# Fitting a helical minibinder to TnpV

The target was the bacterial protein TnpV: MMELAYTMQGDYLIPDLVLPEEEMHIGKYGMLRKAYLKNHRKGTYASLMMSGKLNGHLKEIDRISKERIEMITAKLLEYNPAPGKTIDPMGWAGHMNNLRHSAEESVLTELVYN

The starting design was an 81-residue minibinder: SRREEHLRRIARLLKRLKAIFREYMRVGEEADPGDPDAEAELERKIAIFVQDARQIQVLIALSGSEAARQQFESYQESKMQ

In silico complex, binder last:
């Protein structure tokens, strides 16, 4: 259980809200990559820890993953046009979410879970 | 000599690090997924790795030994595969 920190504001204590520092540092795909290495590539995980290169690797994976997801989503949209956003905003949002999900699955397989 | 003392300490630490790495891989392969005792053991071994690797790097710098530096880097690279 994480203990909440408090800051005095006038006569009252108010809780501070903080994000997990690690996720802010290495990003979503960096966190997923770390978990994958720790559970399924233990030798690689230990080597990256031993050499001090783990956080750099995780940051790079996150950066490349986000870039590739955007690129693949744009390519999928080119071949699978969305409904007009103004005419059908829910259809547009659902279509874009589906394309992004497909791109993400490809990137997870290729970069994060290998 | 002081250089020789640093080299002997590097050799001892590297031998220990290699033995701990073998145990780390063995525990990781034998444990049930999610076993908290095994996870705690693996985390302890990682902490020892990191501490020993940092000490080895300091001793390599103090010794000035290129051979020791190359040996350690080669070992680290062999574990990236």
């Amino acid at each position: 259980m994480m203990e909440l920190a408090y800051t005095m504001q006038g006569d009252y204590l108010i809780p501070d809200l903080v994000l997990p520092e690690e996720e802010m540092h290495i990003g979503k795909y960096g966190m997923l990559r770390k978990a994958y290495l720790k559970n399924h590539r233990k030798g690689t995980y230990a080597s990256l820890m031993m050499s001090g290169k783990l956080n750099g690797h995780l940051k790079e994976i996150d950066r490349i993953s986000k870039e590739r997801i955007e690129m693949i989503t744009a390519k999928l949209l080119e071949y699978n046009p969305a409904p007009g956003k103004t005419i059908d905003p829910m259809g547009w949002a659902g279509h874009m979410n589906n394309l992004r999900h497909s791109a993400e699955e490809s990137v997870l397989t290729e970069l994060v879970y290998n | 000599s002081r250089r020789e003392e640093h080299l002997r300490r590097i050799a001892r630490l590297l031998k220990r690090l290699k033995a701990i790495f073998r145990e780390y891989m063995r525990v990781g392969e034998e444990a049930d997924p999610g076993d908290p005792d095994a996870e705690a053991e693996l985390e302890r071994k990682i902490a020892i790795f990191v501490q020993d690797a940092r000490q080895i790097q300091v001793l390599i710098a103090l010794s000035g030994s290129e051979a020791a530096r190359q040996q350690f880097e080669s070992y680290q690279e062999s574990k990236m595969q």

The binder's three helices met a mostly helical stretch of TnpV, running from the charged K38 and K42, past the small G43 and A46, to M49, M50 and S51. All structures here were modelled, so every effect on binding is a prediction rather than a measurement. Each variant was built from the best design so far, called the reference, and compared with it.

## Around the target's K42 and M50

L42->H replaced a binder leucine on helix 2 that only grazed target K42. In this variant, predicted binding was weaker than in the reference. The histidine could not be placed reliably, and so slight an original contact does not explain the loss.

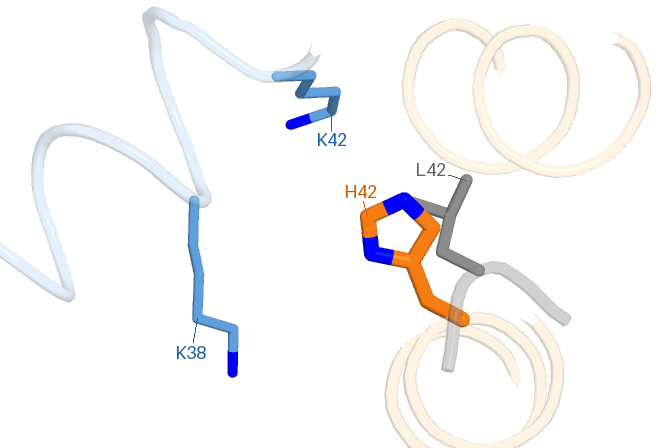
L42->H near target K38 and K42, with the old side chain gray, the new one orange and target residues blue. Dashes in these pictures mark polar contacts in a single prediction; the text goes by what most predictions agree on, which may be fewer bonds.

A53->F enlarged a helix 2 alanine that rested against target M50. Modelled engagement of the target waned. No dependable arrangement emerged, but a phenyl ring may be too bulky for a spot that held a methyl group.

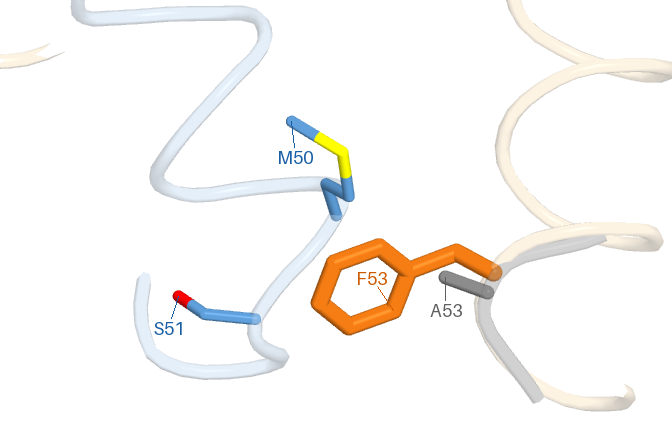
A53->F laid onto the reference pose, beside target M50 and S51.

G28->E put glutamate on helix 1, where glycine had brushed target K42. Against the reference, it likely lost on binding. Its contacts were uncertain; perhaps the added bulk cost more than a nearby opposite charge could repay.

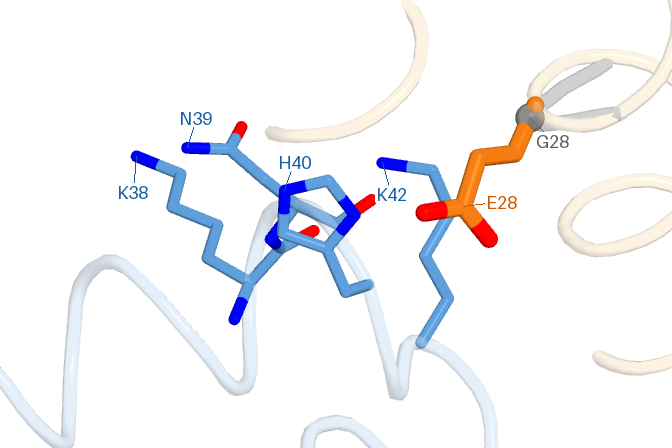
G28->E laid onto the reference pose, near target K38, N39, H40 and K42.

## Over the target's A46

I46->A shortened a helix 2 isoleucine that lay across target Y45, A46 and M49. The mutation was expected to weaken the complex. The model gave no firm placement, though alanine presumably covered too little of this nonpolar patch.

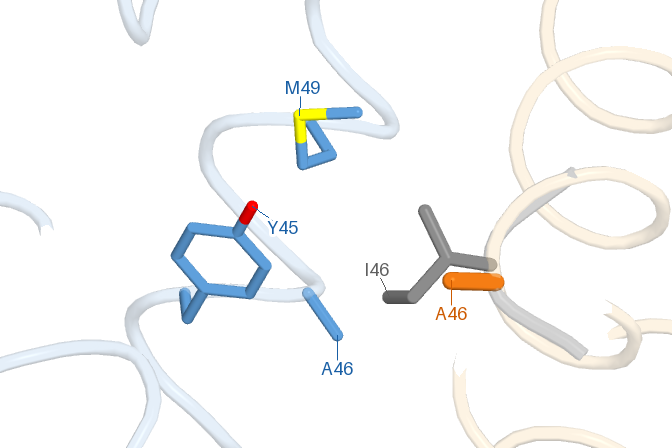
I46->A laid onto the reference pose, with target Y45, A46 and M49.

Y24->V replaced a helix 1 tyrosine that leaned on target K42 and A46 and hydrogen-bonded to the K42 backbone. This variant's computed hold on the target was weaker. Its geometry was unresolved, but valine lacks both the broad ring and the hydroxyl, and either loss could matter.

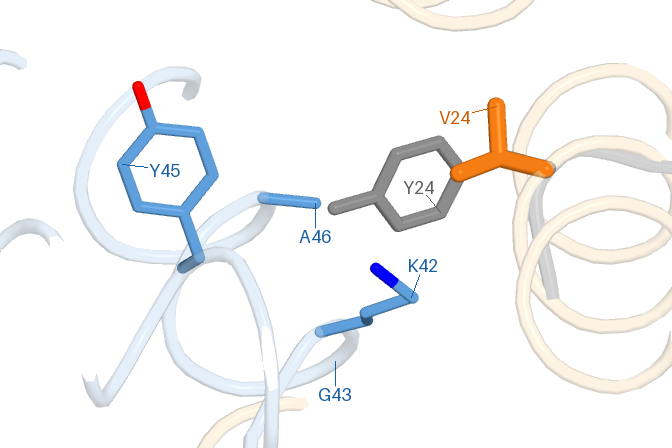
Y24->V laid onto the reference pose, with target K42, G43, Y45 and A46.

## Beside the target's methionines

Q76->Y changed a helix 3 glutamine that made a backbone hydrogen bond with target S47, hydrogen-bonded to the backbone of M50 and touched S51. Predicted engagement fell off. With no trustworthy pose to inspect, one guess is that the rigid ring fitted poorly here.

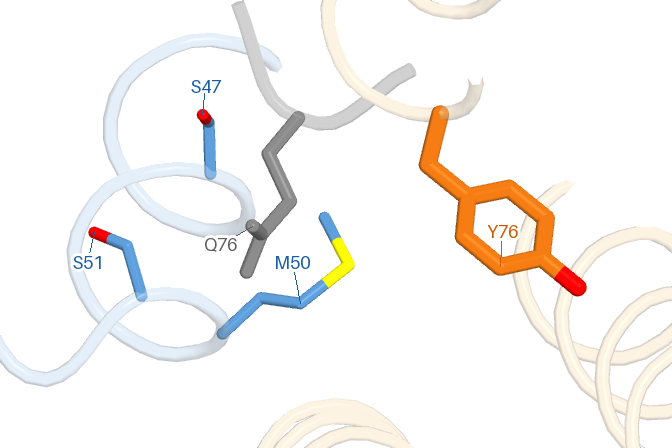
Q76->Y laid onto the reference pose, with target S47, M50 and S51.

V50->K swapped a helix 2 valine, seated against target M49, for lysine. It likely lost to the reference on binding. Its position was uncertain, but holding a charge against methionine would probably mean shedding water with little in return.

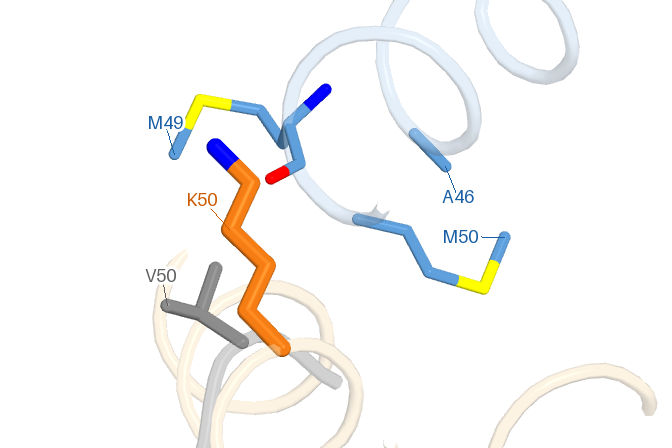
V50->K laid onto the reference pose, with target A46, M49 and M50.

F49->V removed a helix 2 aromatic ring that contacted target A46. This was expected to strengthen the complex, and the variant became the reference. Valine met target M50 instead, while binder F21 lost contact with target G43 and binder I46 with target Y45. A less bulky, aliphatic side chain may have let the helix settle against the methionine.

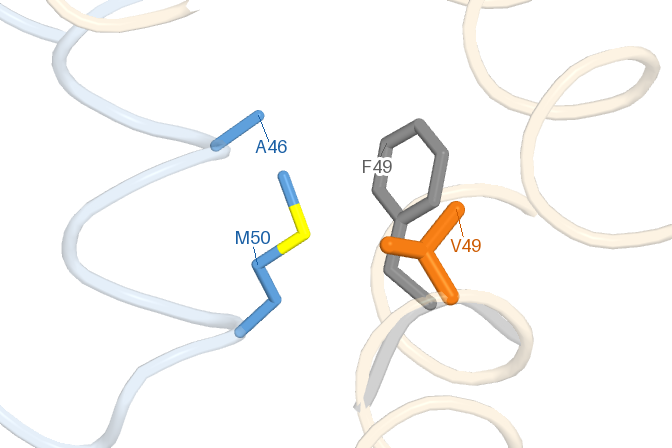
F49->V with target A46 and M50.

Q76->L replaced the glutamine, which in this reference touched target M50 and S51 and made a backbone hydrogen bond with S47. Predicted binding was stronger, and the mutation was carried forward. Leucine kept those interactions, although binder Y75 and K79 lost touch with target M50. A backbone bond needs no polar side chain, and leucine plausibly made a better neighbour for methionine than an amide did.

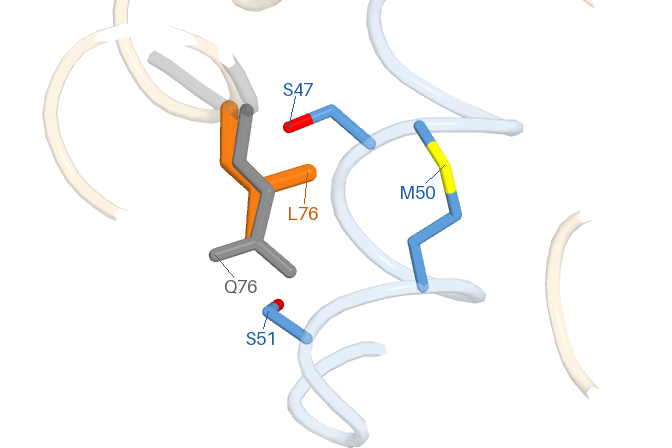
Q76->L with target S47, M50 and S51.

## Helix 2 and the binder's tail

I46->K and M80->R came together. The isoleucine had contacted target A46 and M49, and the tail methionine target T44, S47 and L48. Modelled engagement dropped sharply. No reliable pose was found. Charge on the nonpolar patch is a plausible cause, but the two effects cannot be separated.

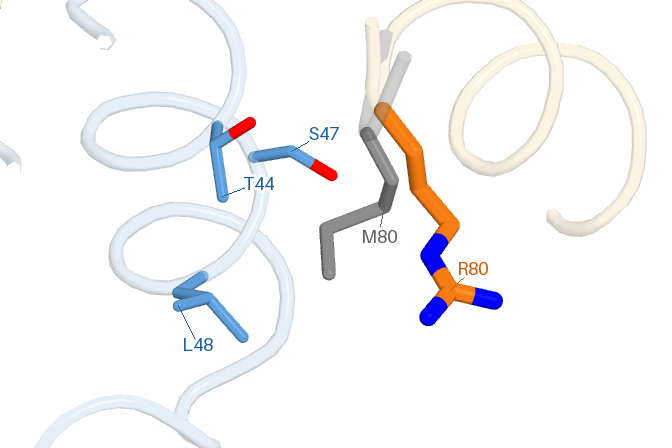
M80->R laid onto the reference pose, with target T44, S47 and L48.

I46->N put a polar amide in place of the same isoleucine over target A46 and M49. Against the reference, it likely lost on binding. Asparagine only skimmed target Y45, A46 and M49, suggesting that this patch needs hydrocarbon cover. Elsewhere, binder L42 replaced M25 against target K42, and binder V50 reached target M50.

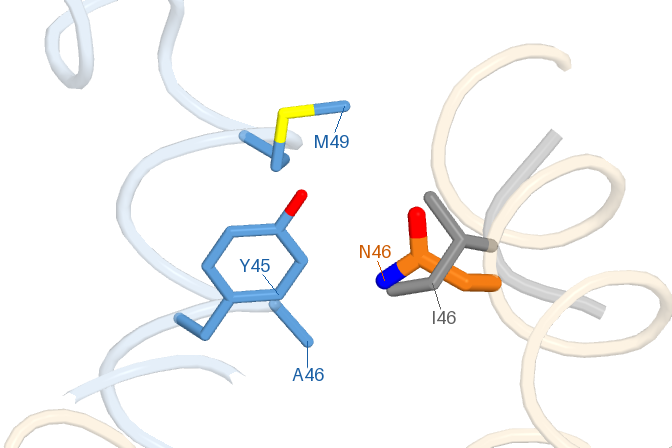
I46->N with target Y45, A46 and M49.

A53->K and Q81->L changed the alanine against target M50 and the terminal glutamine, which lightly touched target T44. The pair was expected to weaken the complex greatly. The new contacts could not be established. Crowding at binder position 53 would fit the phenylalanine result, though the tail mutation may have contributed.

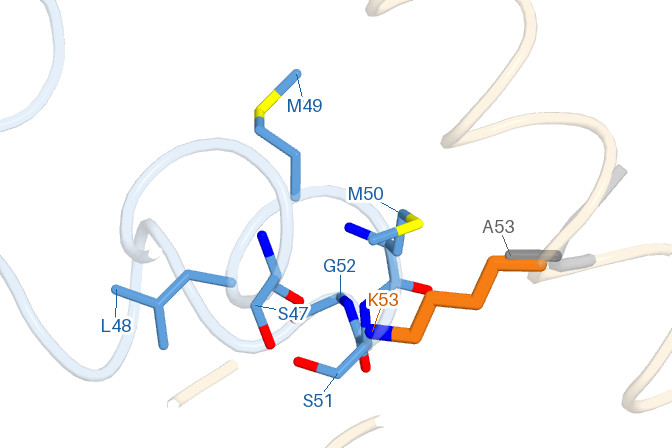
A53->K laid onto the reference pose, with target residues S47 through G52.

I46->V and V49->L trimmed the side chain on target A46 and M49 and lengthened the one on target M50. In this variant, computed binding was stronger, and both mutations entered the reference. Binder V46 now sat against target Y45 and M49, while binder L49 stayed on target M50. Redistributing nonpolar bulk may have improved the fit, but neither mutation can take the credit alone.

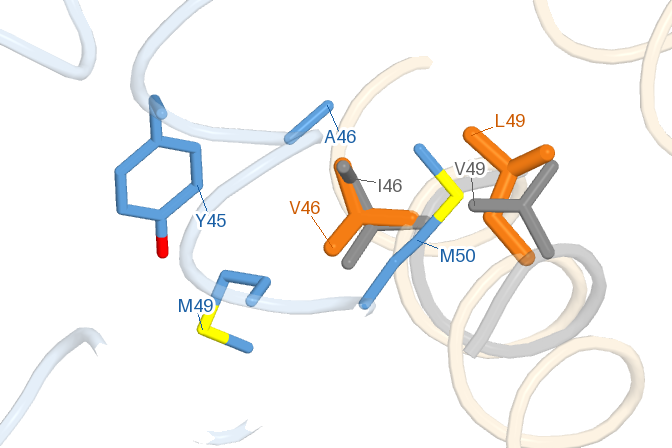
I46->V and V49->L with target Y45, A46, M49 and M50.

M80->Q made the tail more polar where methionine lay along target T44, S47 and L48. Predicted engagement persisted about unchanged, so the reference stood. Glutamine retained only the contact with target T44, which suggests that the others added little.

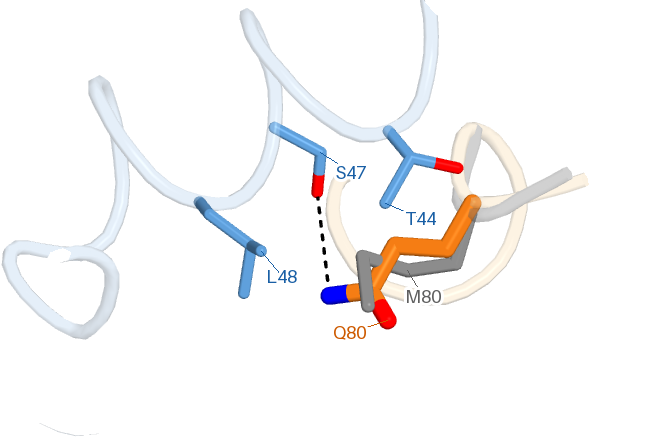
M80->Q with target T44, S47 and L48.

## From the salt bridge across to M50

E43->Y and V46->H replaced the helix 2 glutamate that formed a salt bridge with target K38 and the valine on target Y45 and M49. The pair likely lost on binding by a wide margin. The model did not settle on a clear arrangement. Removing the charge pair, putting a polar ring on the nonpolar patch, or both could be responsible.

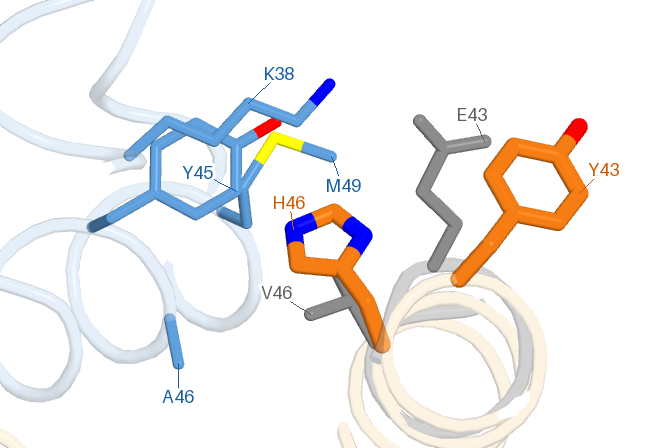
E43->Y and V46->H laid onto the reference pose, with target K38, Y45, A46 and M49.

K79->L and M80->Q changed a helix 3 lysine that grazed target G43, T44 and S47, and the methionine on target T44, S47 and L48. The complex was expected to stay about as strong, and neither mutation was kept. Leucine made the same glancing contacts and also brushed target M50, which binder F21 no longer touched. Glutamine met target T44 and hydrogen-bonded to S47, a bond that may simply have replaced one with water.

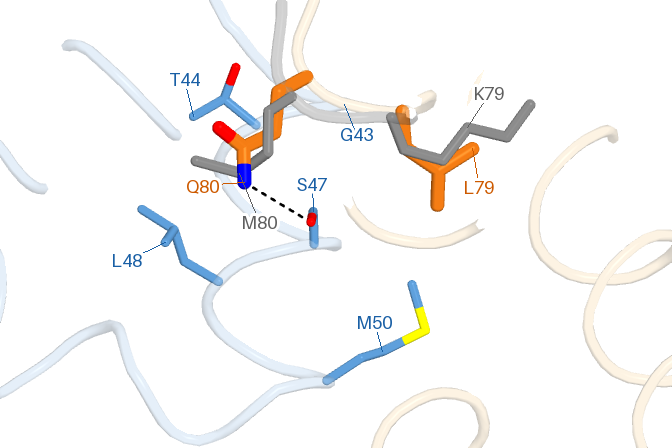
K79->L and M80->Q with target G43, T44, S47, L48 and M50.

V50->M lengthened the binder side chain resting on target M49. Predicted binding was about as strong as in the reference, which kept its valine. The new methionine touched the same target residue. Set beside the lysine result, this suggests that nonpolar character mattered more here than length.

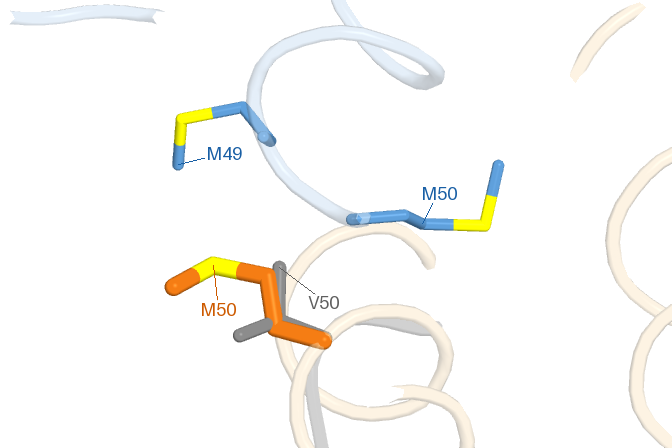
The binder's V50->M with target M49 and M50.

E43->D shortened the acidic side chain paired with target K38. Modelled engagement held roughly steady, and glutamate stayed. Aspartate still formed the salt bridge, probably because the flexible lysine could accommodate a shorter partner.

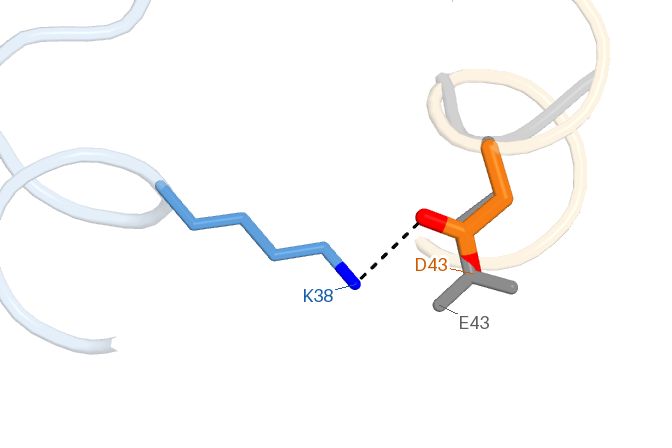
E43->D with target K38.

E43->Q and A53->M neutralized the partner of target K38 and enlarged the alanine on target M50. Against the reference, this variant likely lost heavily on binding. Glutamine scarcely reached target K38, while the new methionine still met target M50. Binder V46 lost target Y45, and binder L76 lost target S51 and its backbone hydrogen bond with S47, which now bonded to binder K79. The missing salt bridge and a shift forced by extra bulk are both plausible causes.

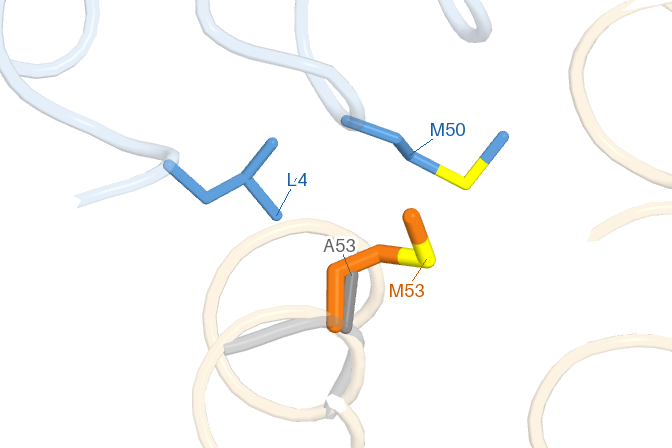
A53->M with target L4 and M50, the reference binder laid onto the variant's pose.

## The whole interface

The best design overall carried I46->V, F49->L and Q76->L relative to the start: SRREEHLRRIARLLKRLKAIFREYMRVGEEADPGDPDAEAELERKVAILVQDARQIQVLIALSGSEAARQQFESYLESKMQ

Its predicted binding was far better than the starting design's, and its interface was modelled with confidence.

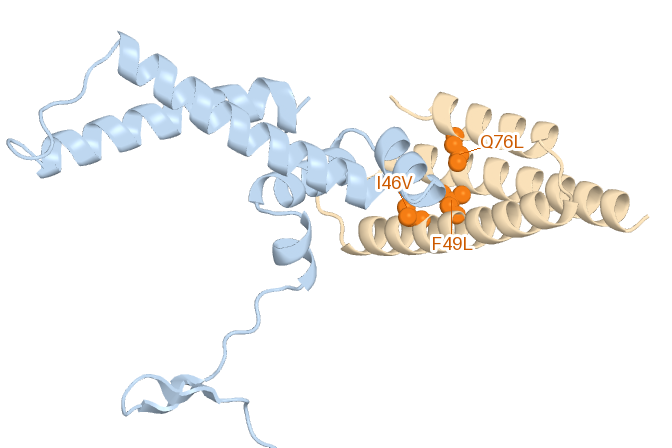
The final complex, with the target pale blue, the binder pale orange and the side chains changed by I46->V, F49->L and Q76->L as orange spheres.

## What TnpV wants from a binder

The predictions favor moderately sized, nonpolar side chains around the target's Y45, M49 and M50. On the binder, that means a branched residue at 46 and an aliphatic one at 49, with valine and leucine the best pair tried, plus valine or methionine at 50 and leucine at 76. Position 53 looks best left as alanine, since every variant with something larger there ranked lower.

Toward the target's lysines, the predictions favor tyrosine at binder position 24, for its ring and hydrogen bond, and either acidic residue at 43, although that charge was only ever removed alongside another mutation. Binder L17, F21 and M25 supplied further nonpolar contacts but were never varied, while position 80 tolerated glutamine.

The modelled results argue against aromatic rings at binder positions 49, 53 and 76, a tiny, polar or charged residue at 46, lysine at 50, glutamate at 28 and histidine at 42.